Our target is a DUF4325 domain-containing protein from Gammaproteobacteria.

Its sequence, which may be one domain of the protein: MTIEIDIARDFSKKPFGRNELDGKYSGKRFRDEHLLPALTASDDEILTVNLDGVERGFGSSFLEEAFAGLLRQNIGYDTLKNRLRIMTSNRDYESEIWEYIDEQNERDSA

Our starting nanobody, numbered sequentially along the chain: EVQLVESGGGLVRAGGSLRLSCAASLRTLSFDKSAFGWFRQDPGKEREFVAAISGSGVIKSYPDSVKGRFTISKDNARNAVYLQMNNLKPEDTAVYYCAVSAVDQIRPSEYDYWGQGTQVTVSS

Predicted complex (target, then binder):
């Protein structure tokens, strides 16, 4: 009942940037090629995303586009709250991700 | 080599406005892929975060003390970052610094390079 994505193993050890203008392994690409397919393949499985193991960490543009960008691609906020889990040794990343998701949801509800 | 040069500081009356500019000369970094921040500091106090903008310009962040009054922006064609400061108060008096994060992280602890600063003085 759990799908696991490991960014360093399954996507890139050097993820960076918002979209293809910034680099190959951008937040948009991770969202479109990994997050969206995992979330739309079923409607009730937990999705665990492991952030550990990347070489330089994550930029803010990457995190915002990948995760808050799910709302812009019509994944529901309640779906993310119920199903998305962030696994990381750096809790600042988890807090930053949820801050962006919450801010996007607030804009959508206004 | 990374150089950040602030300008636009000066003396202004309370309620007035100033626009700070930060000219970036980035030899080893890409301006449009780097996050920028503005910080300020009174003598003898810790540096205070004022504003940040991500490399793409989509994310902007401000503390409550300036939210609604200050706006950060960037102009990729001119390699410049701006801080528009409106409704200035005496407590906004400080030296203002521009800073850059090569990893595109807007958190206040993540800035690698800093400018020399520009003085802003707000009189009653």
């Amino acid at each position: 009942m759990t799908i696991e994505i490991d960014i360093a193993r399954d996507f890139s050890k050097k993820p960076f940037g918002r979209n293809e203008l910034d680099g190959k392994y951008s937040g948009k690409r991770f969202r479109d090629e990994h997050l969206l397919p995992a979330l739309t393949a079923s409607d009730d499985e937990i999705l665990t995303v492991n952030l550990d193991g990347v070489e330089r960490g994550f930029g803010s543009s990457f995190l915002e586009e990948a995760f808050a960008g799910l709302l812009r691609q019509n994944i529901g906020y309640d779906t993310l709250k119920n199903r998305l889990r962030i696994m990381t040794s750096n809790r600042d990343y988890e807090s930053e991700i949820w801050e962006y998701i919450d801010e996007q949801n607030e804009r959508d509800s206004a | 080599e990374v150089q950040l040069v602030e300008s636009g500081g000066g003396l202004v009356r309370a309620g007035g406005s100033l626009r700070l500019s930060c000219a970036a000369s980035l030899r080893t970094l890409s301006f449009d892929k780097s996050a920028f921040g503005w910080f300020r500091q009174d003598p003898g106090k810790e540096r205070e975060f004022v504003a940040a903008i991500s490399g793409s310009g989509v994310i902007k962040s401000y503390p409550d003390s300036v939210k609604g009054r200050f706006t950060i922006s960037k102009d990729n064609a001119r390699n410049a970052v701006y801080l528009q400061m409106n409704n200035l108060k005496p407590e906004d008096t400080a030296v203002y610094y521009c800073a850059v994060s090569a990893v595109d992280q807007i958190r206040p602890s993540e800035y690698d390079y800093w400018g020399q600063g520009t003085q802003v003085t707000v009189s009653s």

Every structure and every effect on binding here comes from computation rather than measurement.

We begin with V58N, a substitution predicted to compromise affinity severely. Val58, in the binder's CDR2, rests against the target's Arg18, and with asparagine there the complex cannot be modelled reliably. Arginine has a long hydrocarbon stem beneath its charged tip, so a small nonpolar neighbour may suit it better than an amide. The starting sequence remains our working design.

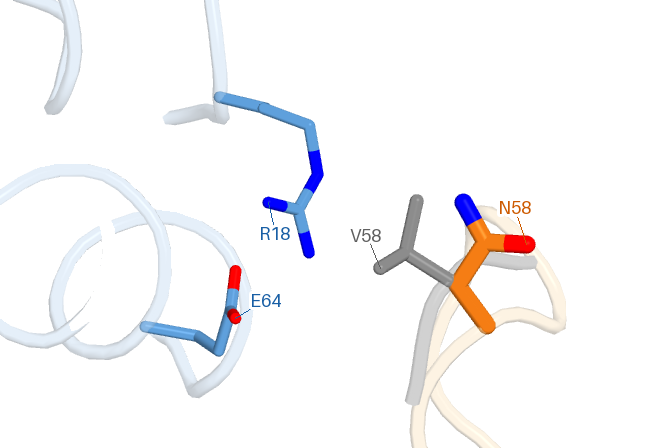
V58N near the target's Arg18 and Glu64, with the old side chain gray, the new one orange and target residues blue. These views use one predicted model apiece and draw its polar contacts as dashes; a bond that most other predictions lack is treated as absent in the text.

Benchmarked against the working design, the I59N mutant ranks far lower for predicted binding. Ile59, next along CDR2, lies against the target's Ser60, Glu64 and Tyr100, all in helices. The mutant has no dependable placement, but we can infer that this spot wants hydrocarbon bulk, however polar those partners sound. We keep the isoleucine.

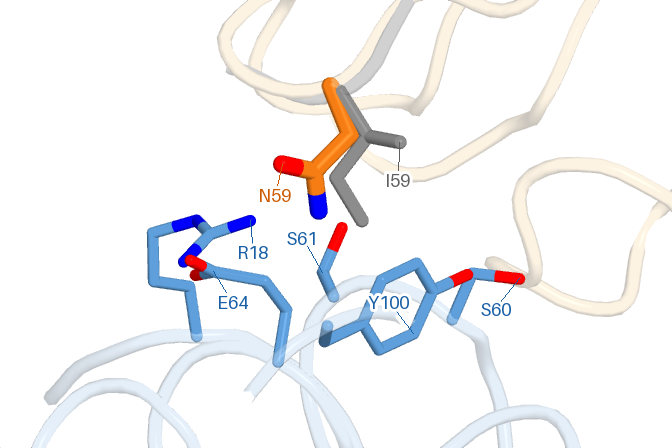
I59N laid onto the earlier design's pose, with the target's Arg18, Ser60, Ser61, Glu64 and Tyr100.

Now to CDR3. The V103W form of the binder is predicted to grip the target far more tightly. Valine only grazes the target's Phe16, Arg56 and Gly59. Tryptophan settles against Phe16 and Arg56 and hydrogen-bonds to the backbone of Gly57. Nearby, the binder's Gln105 trades its hydrogen bonds to the target's Ser60 and Glu96 for one to Tyr93.

An indole offers a broad face to both aromatic rings and arginine, plus an NH to donate, so it plausibly fills room that valine leaves empty. This mutant becomes the working design.

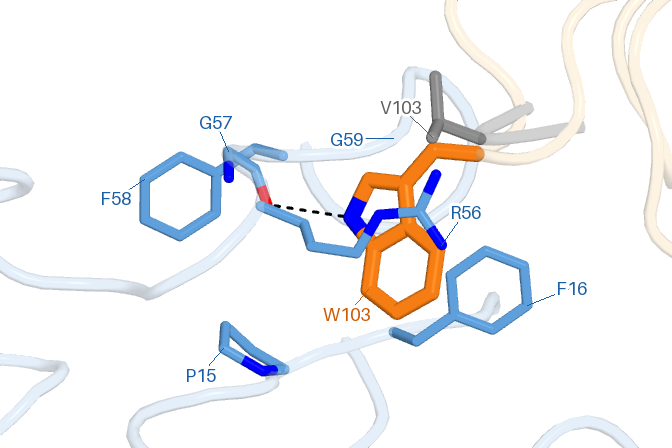
V103W beside the target's Pro15, Phe16 and Arg56 through Gly59.

Relative to that design, Q105L is expected to bind much worse. The binder's Gln105 hydrogen-bonds to the backbone of the target's Phe58 and to Tyr93. Leucine is similar in size, but its side chain makes no hydrogen bonds, which may be why no convincing complex emerges. Glutamine stays.

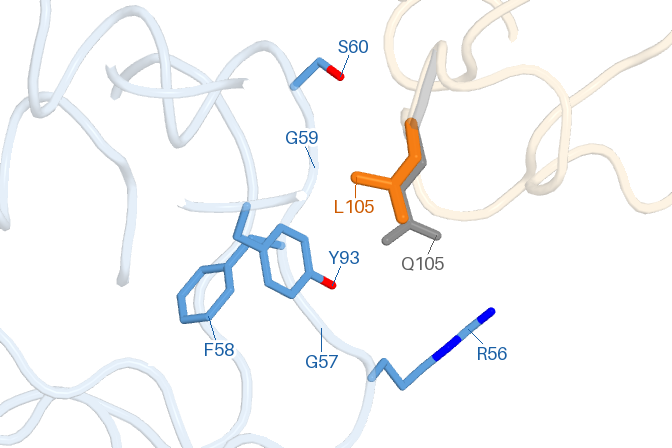
Q105L laid onto the earlier design's pose, with the target's Arg56 through Ser60 and Tyr93.

With I106E, the binder's predicted hold loosens dramatically. Ile106, also in CDR3, nestles against the target's Ser60 and hydrogen-bonds to it through its own backbone. Glutamate keeps that backbone, yet its binding mode is unresolved. The side chain is the likely trouble, replacing a nonpolar contact with a negative charge in the neighbourhood of the target's Glu96. We leave it behind.

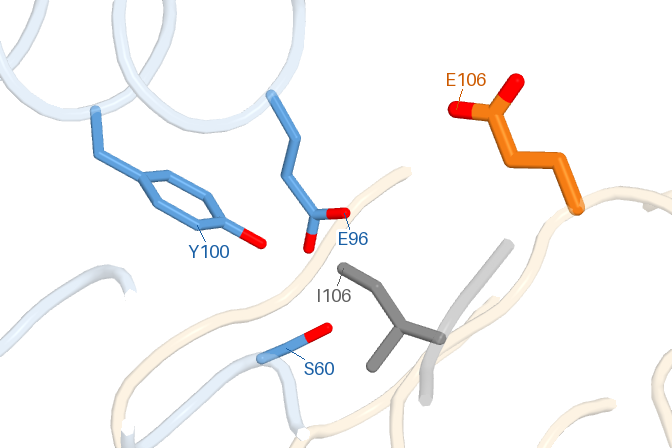
I106E laid onto the earlier design's pose, near the target's Ser60, Glu96 and Tyr100.

The mutant combining K33N and I106V is predicted to bind less strongly. In CDR1, Lys33 lies along the target's Phe16 and Asp22 and hydrogen-bonds to the Asp22 backbone, whereas the shorter asparagine reaches only Phe16. Val106 preserves both the packing and the backbone bond with the target's Ser60. Meanwhile the binder's Trp103 picks up Phe58, and Gln105 swings from Tyr93 back to Ser60 and Glu96. Losing Asp22 is a tempting explanation, but we cannot separate the substitutions, and we keep neither.

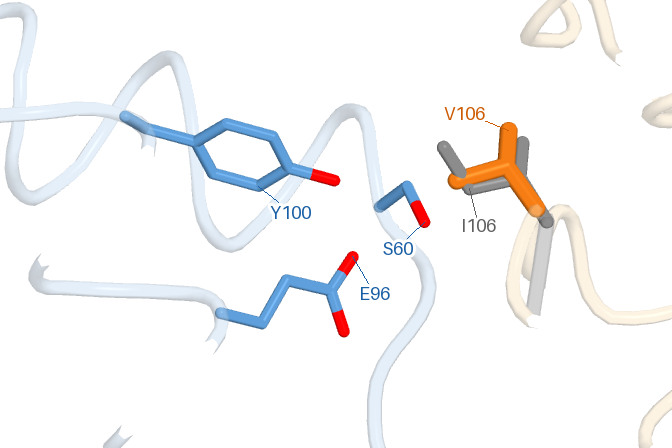
The I106V substitution with the target's Ser60, Glu96 and Tyr100.

The W103I substitution sharply compromises predicted affinity. Isoleucine still meets the target's Arg56, but gives up tryptophan's contact with Phe16 and its bond to the Gly57 backbone. The binder's Gln105 again leaves Tyr93 for Ser60 and Glu96. Think back to the original valine: being hydrophobic seems insufficient here without the reach of a large ring. Tryptophan stays.

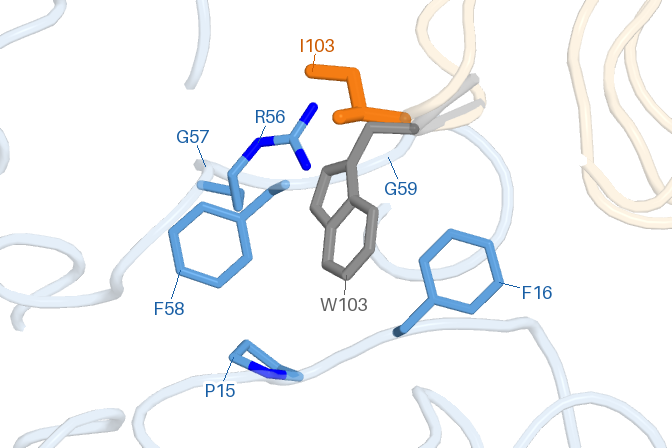
W103I beside the target's Pro15, Phe16 and Arg56 through Gly59.

Set against the working design, G55N with D104G ranks far lower for predicted binding. Gly55, in CDR2, just brushes the target's Ser61. Asp104, in CDR3, is much busier: it leans on the target's Phe16, bonds backbone to backbone with Ser60, and hydrogen-bonds to both the backbone and side chain of Ser61. Glycine removes that carboxylate and makes the loop more flexible, while asparagine adds bulk at 55. Either could explain why the mutant finds no settled position, and we drop both.

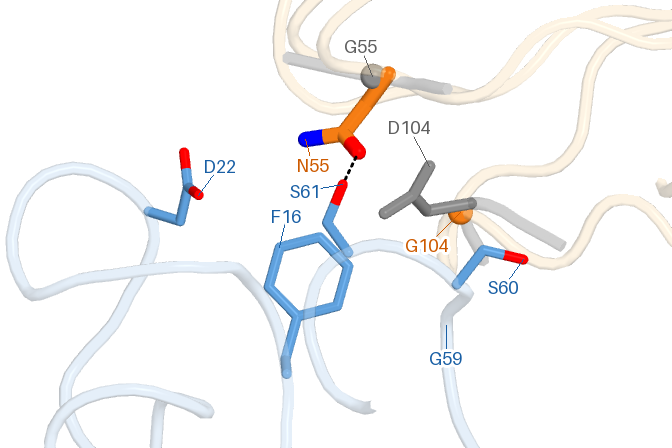
D104G and G55N with the target's Phe16, Asp22, Gly59, Ser60 and Ser61.

The form carrying I59H and Q105V is predicted to grip far less tightly. With no trustworthy complex to inspect, we reason from what is removed. Histidine puts a polar ring where isoleucine meets the target's Ser60, Glu64 and Tyr100, and valine cannot reproduce glutamine's bonds to the Phe58 backbone and Tyr93. Both echo earlier single substitutions, though we cannot divide the blame. The working design stands.

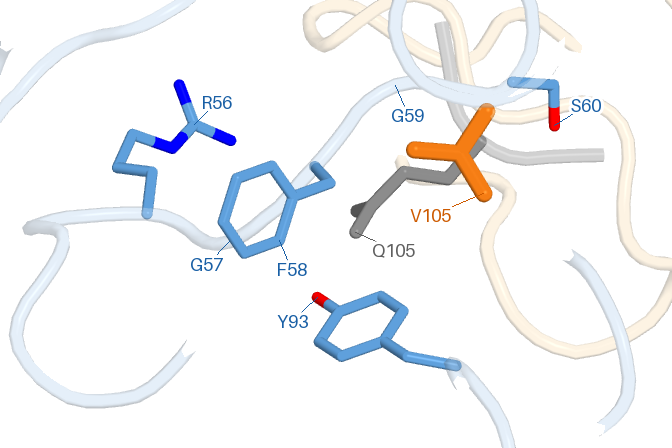
The Q105V substitution with the target's Arg56 through Ser60 and Tyr93.

Compared with the working design, S56R plus D104Y is expected to bind much worse. Ser56, in CDR2, touches and hydrogen-bonds to the target's Arg18, so arginine would bring two positive charges together. Tyrosine would put a bulky ring where the compact Asp104 engages the target's Phe16, Ser60 and Ser61. These remain inferences, since the mutant's placement is uncertain, and we take neither forward.

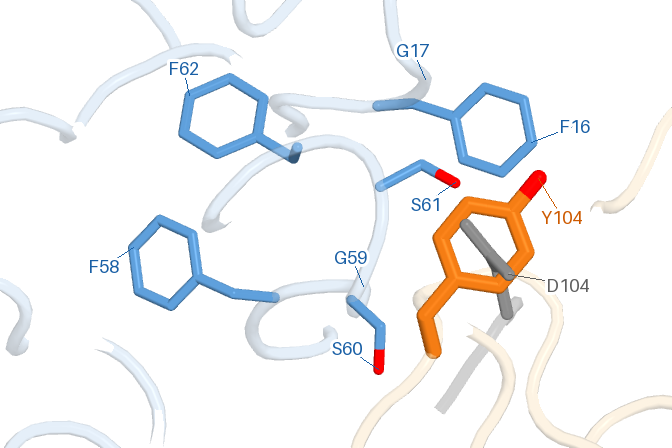
The D104Y substitution with the target's Phe16, Gly17 and Phe58 through Phe62.

Put in W103D, and the predicted hold loosens greatly. Aspartate does form a salt bridge with the target's Arg56, which sounds attractive. But tryptophan's packing against Phe16 and Arg56 disappears, along with its bond to the Gly57 backbone. Apparently a charge pair cannot repay the loss of that broad surface, so we keep the ring.

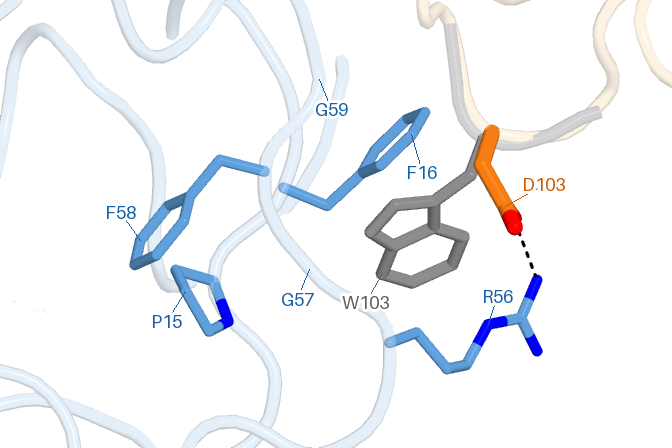
W103D beside the target's Pro15, Phe16 and Arg56 through Gly59.

The I106N mutant is computed to bind far less strongly. Isoleucine's snug contact with the target's Ser60 gives way to a model too uncertain to read. Asparagine is neutral, so the earlier result with glutamate is probably about more than charge. A nonpolar side chain seems to matter, consistent with valine preserving the contacts. Ile106 remains.

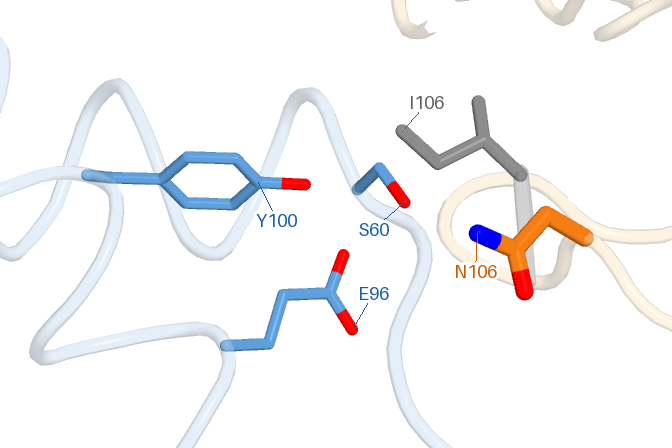
I106N laid onto the earlier design's pose, near the target's Ser60, Glu96 and Tyr100.

The G55T substitution is predicted to cut affinity drastically. The binder's Gly55 has only a glancing contact with the target's Ser61, yet threonine leaves us without a credible complex. That contact doesn't explain the result. Perhaps CDR2 needs a backbone shape that glycine adopts easily, or there is no room for a side chain, and either would fit the earlier mutant containing G55N. We retain glycine.

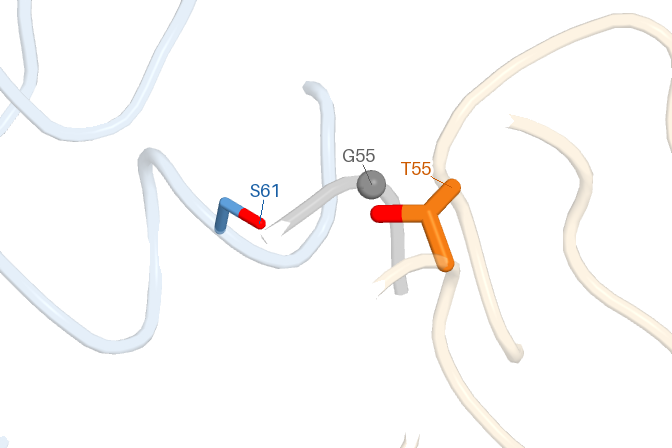
G55T next to the target's Ser61.

Benchmarked against the working design, W103D with D104G ranks far lower for predicted binding. The pair removes the ring that meets the target's Phe16, Arg56 and Gly57, and the carboxylate beside Ser61. W103D alone is already costly but still yields a defined complex. Adding D104G leaves none, suggesting that an aspartate at 103 cannot stand in for the one at 104. We keep neither substitution.

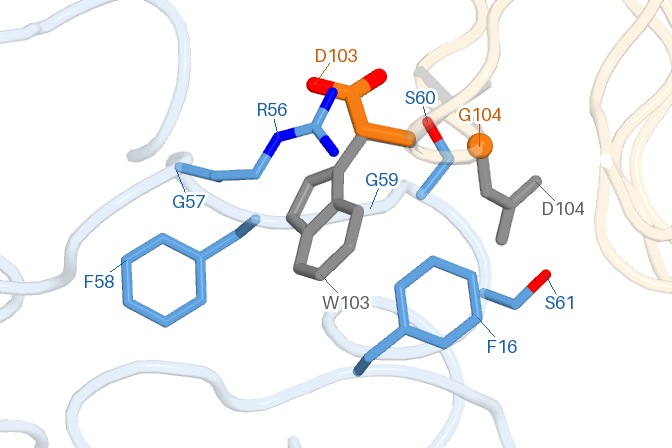
W103D and D104G laid onto the earlier design's pose, with the target's Phe16 and Arg56 through Ser61.

The form with S54D and A102E is predicted to grip the target more tightly. In CDR2, Ser54 only skims the target's Ser61, whereas aspartate hydrogen-bonds to it and makes a salt bridge with Arg18. In CDR3, position 102 remains at the fringe of the target's Phe16, whether alanine or glutamate. The new contacts point toward Asp54, an acid well placed between a positive charge and a hydroxyl, but neither substitution is tested alone. Both enter the working design.

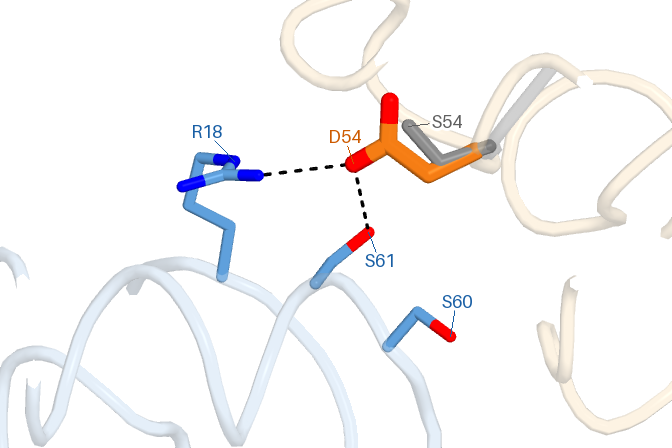
The S54D substitution with the target's Arg18, Ser60 and Ser61.

Relative to this updated design, D104Q is expected to bind far worse. Here the binder's Asp104 changes on its own, and its network with the target's Phe16, Ser60 and Ser61 gives way to no reliable arrangement. Glutamine can hydrogen-bond, but it is longer and uncharged. Ser61 lies near the start of a helix, where exposed backbone NH groups often welcome a short carboxylate. That would also fit the mutants with glycine and tyrosine here. Aspartate stays.

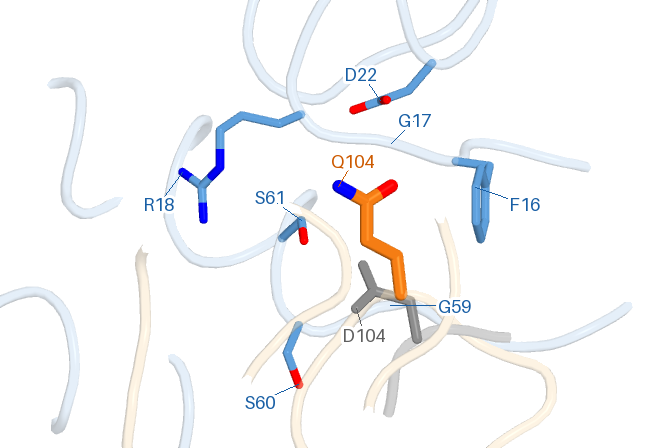
D104Q laid onto the earlier design's pose, with the target's Phe16 through Arg18, Asp22 and Gly59 through Ser61.

When S56D and Q105Y are both present, the predicted hold loosens greatly. Asp56 replaces serine's hydrogen bond to the target's Arg18 with packing and a salt bridge, but also comes close to the target's negatively charged Asp22. Tyr105 lies against the target's Phe58 and Gly59, without glutamine's bonds to the Phe58 backbone and Tyr93. The binder's Arg107 also gains packing against Glu96. Repulsion, lost hydrogen bonds or both may outweigh these additions, and we pass on the pair.

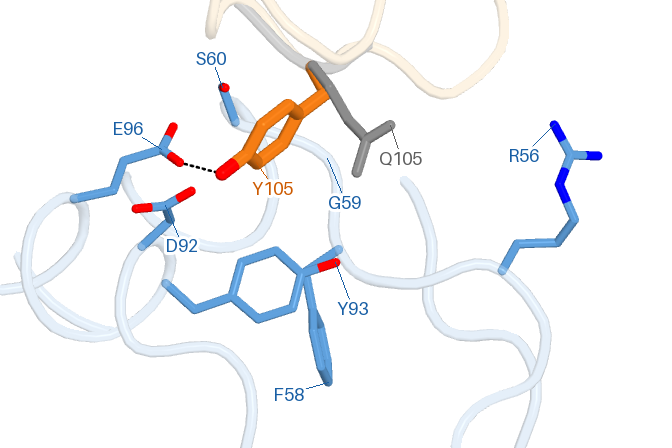
The Q105Y substitution among the target's Arg56, Phe58 through Ser60, Asp92, Tyr93 and Glu96.

The mutant with W103Y and R107N is predicted to bind less strongly. Tyrosine covers the target's Phe16, Arg56, Gly57 and Phe58, though it lacks tryptophan's bond to the Gly57 backbone. Arg107, in CDR3, stretches along the target's Asp92 and Tyr93 and forms a salt bridge with Glu96, while asparagine merely brushes Asp92. The binder's Gln105 shifts from Tyr93 to Ser60 and Glu96. The drop is milder than with isoleucine or aspartate at 103, hinting that an aromatic ring preserves much of the benefit. Still, the working design stays.

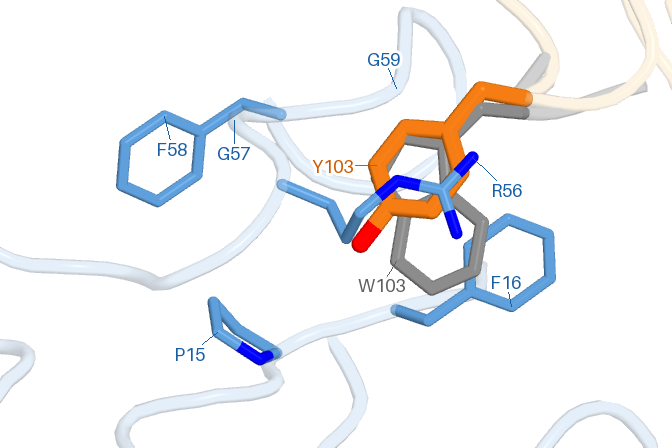
The W103Y substitution beside the target's Pro15, Phe16 and Arg56 through Gly59.

Together, E102D and R107L heavily compromise predicted affinity. Asp102 gains a salt bridge with the target's Arg56, where glutamate only grazes Phe16. Leu107, however, makes no lasting contact, giving up arginine's hold on the target's Asp92, Tyr93 and Glu96. The binder also loses the bonds from Asp104 to the Ser61 backbone and from Gln105 to Tyr93. Arginine plausibly anchors this end of CDR3 on an acidic patch, although neither substitution is isolated. We keep neither.

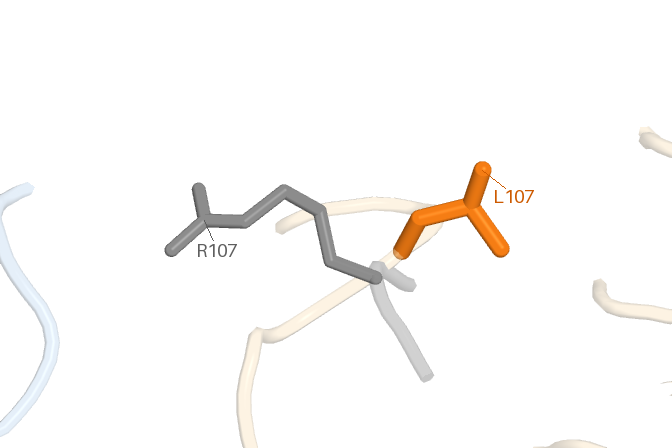
R107L, with the old binder laid onto the new pose and no target residue close enough to be drawn.

That leaves the design carrying S54D, A102E and V103W as the best overall, with a confidently modelled interface and far better predicted binding than our starting nanobody.

Its sequence: EVQLVESGGGLVRAGGSLRLSCAASLRTLSFDKSAFGWFRQDPGKEREFVAAIDGSGVIKSYPDSVKGRFTISKDNARNAVYLQMNNLKPEDTAVYYCAVSEWDQIRPSEYDYWGQGTQVTVSS

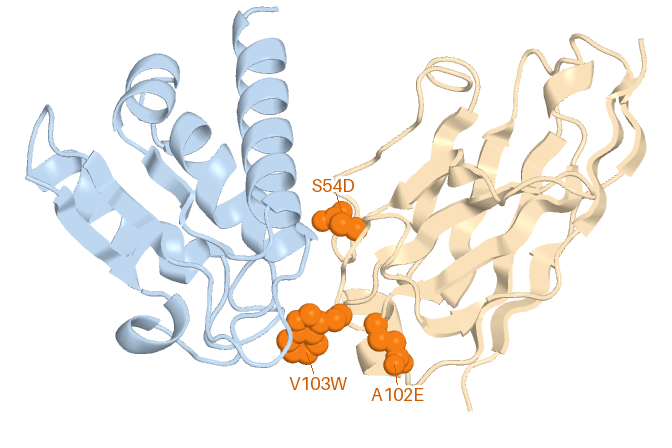
The whole final complex, with the target pale blue, the binder pale orange and side chains that differ from the start as orange spheres.

So what does this target want from a binder? The predictions favor an interface centred on CDR3. Position 103 wants a large aromatic side chain, best of all tryptophan, spanning the target's Phe16 and Arg56 and bonding to the Gly57 backbone. Position 104 wants aspartate at the target's Ser60 and Ser61, position 105 glutamine's hydrogen bonds, and position 106 a nonpolar side chain such as isoleucine. On evidence from paired substitutions only, they also favor Arg107 facing the target's Glu96 and, in CDR1, Lys33 reaching its Asp22.

In CDR2, they favor glycine at 55, nonpolar Val58 against the target's Arg18, and Ile59 against its Ser60, Glu64 and Tyr100. Asp54, introduced alongside Glu102, pairs with Arg18, while the small, neutral Ser56 bonds to that arginine without bringing an acid near Asp22.

The predictions argue against polar replacements at 58, 59 and 106, against shrinking 103, and against giving up the hydrogen-bonding side chains at 104 and 105. And be wary of a new salt bridge on its own merits: in these models it accompanies an improvement only when the packing and hydrogen bonds around it survive.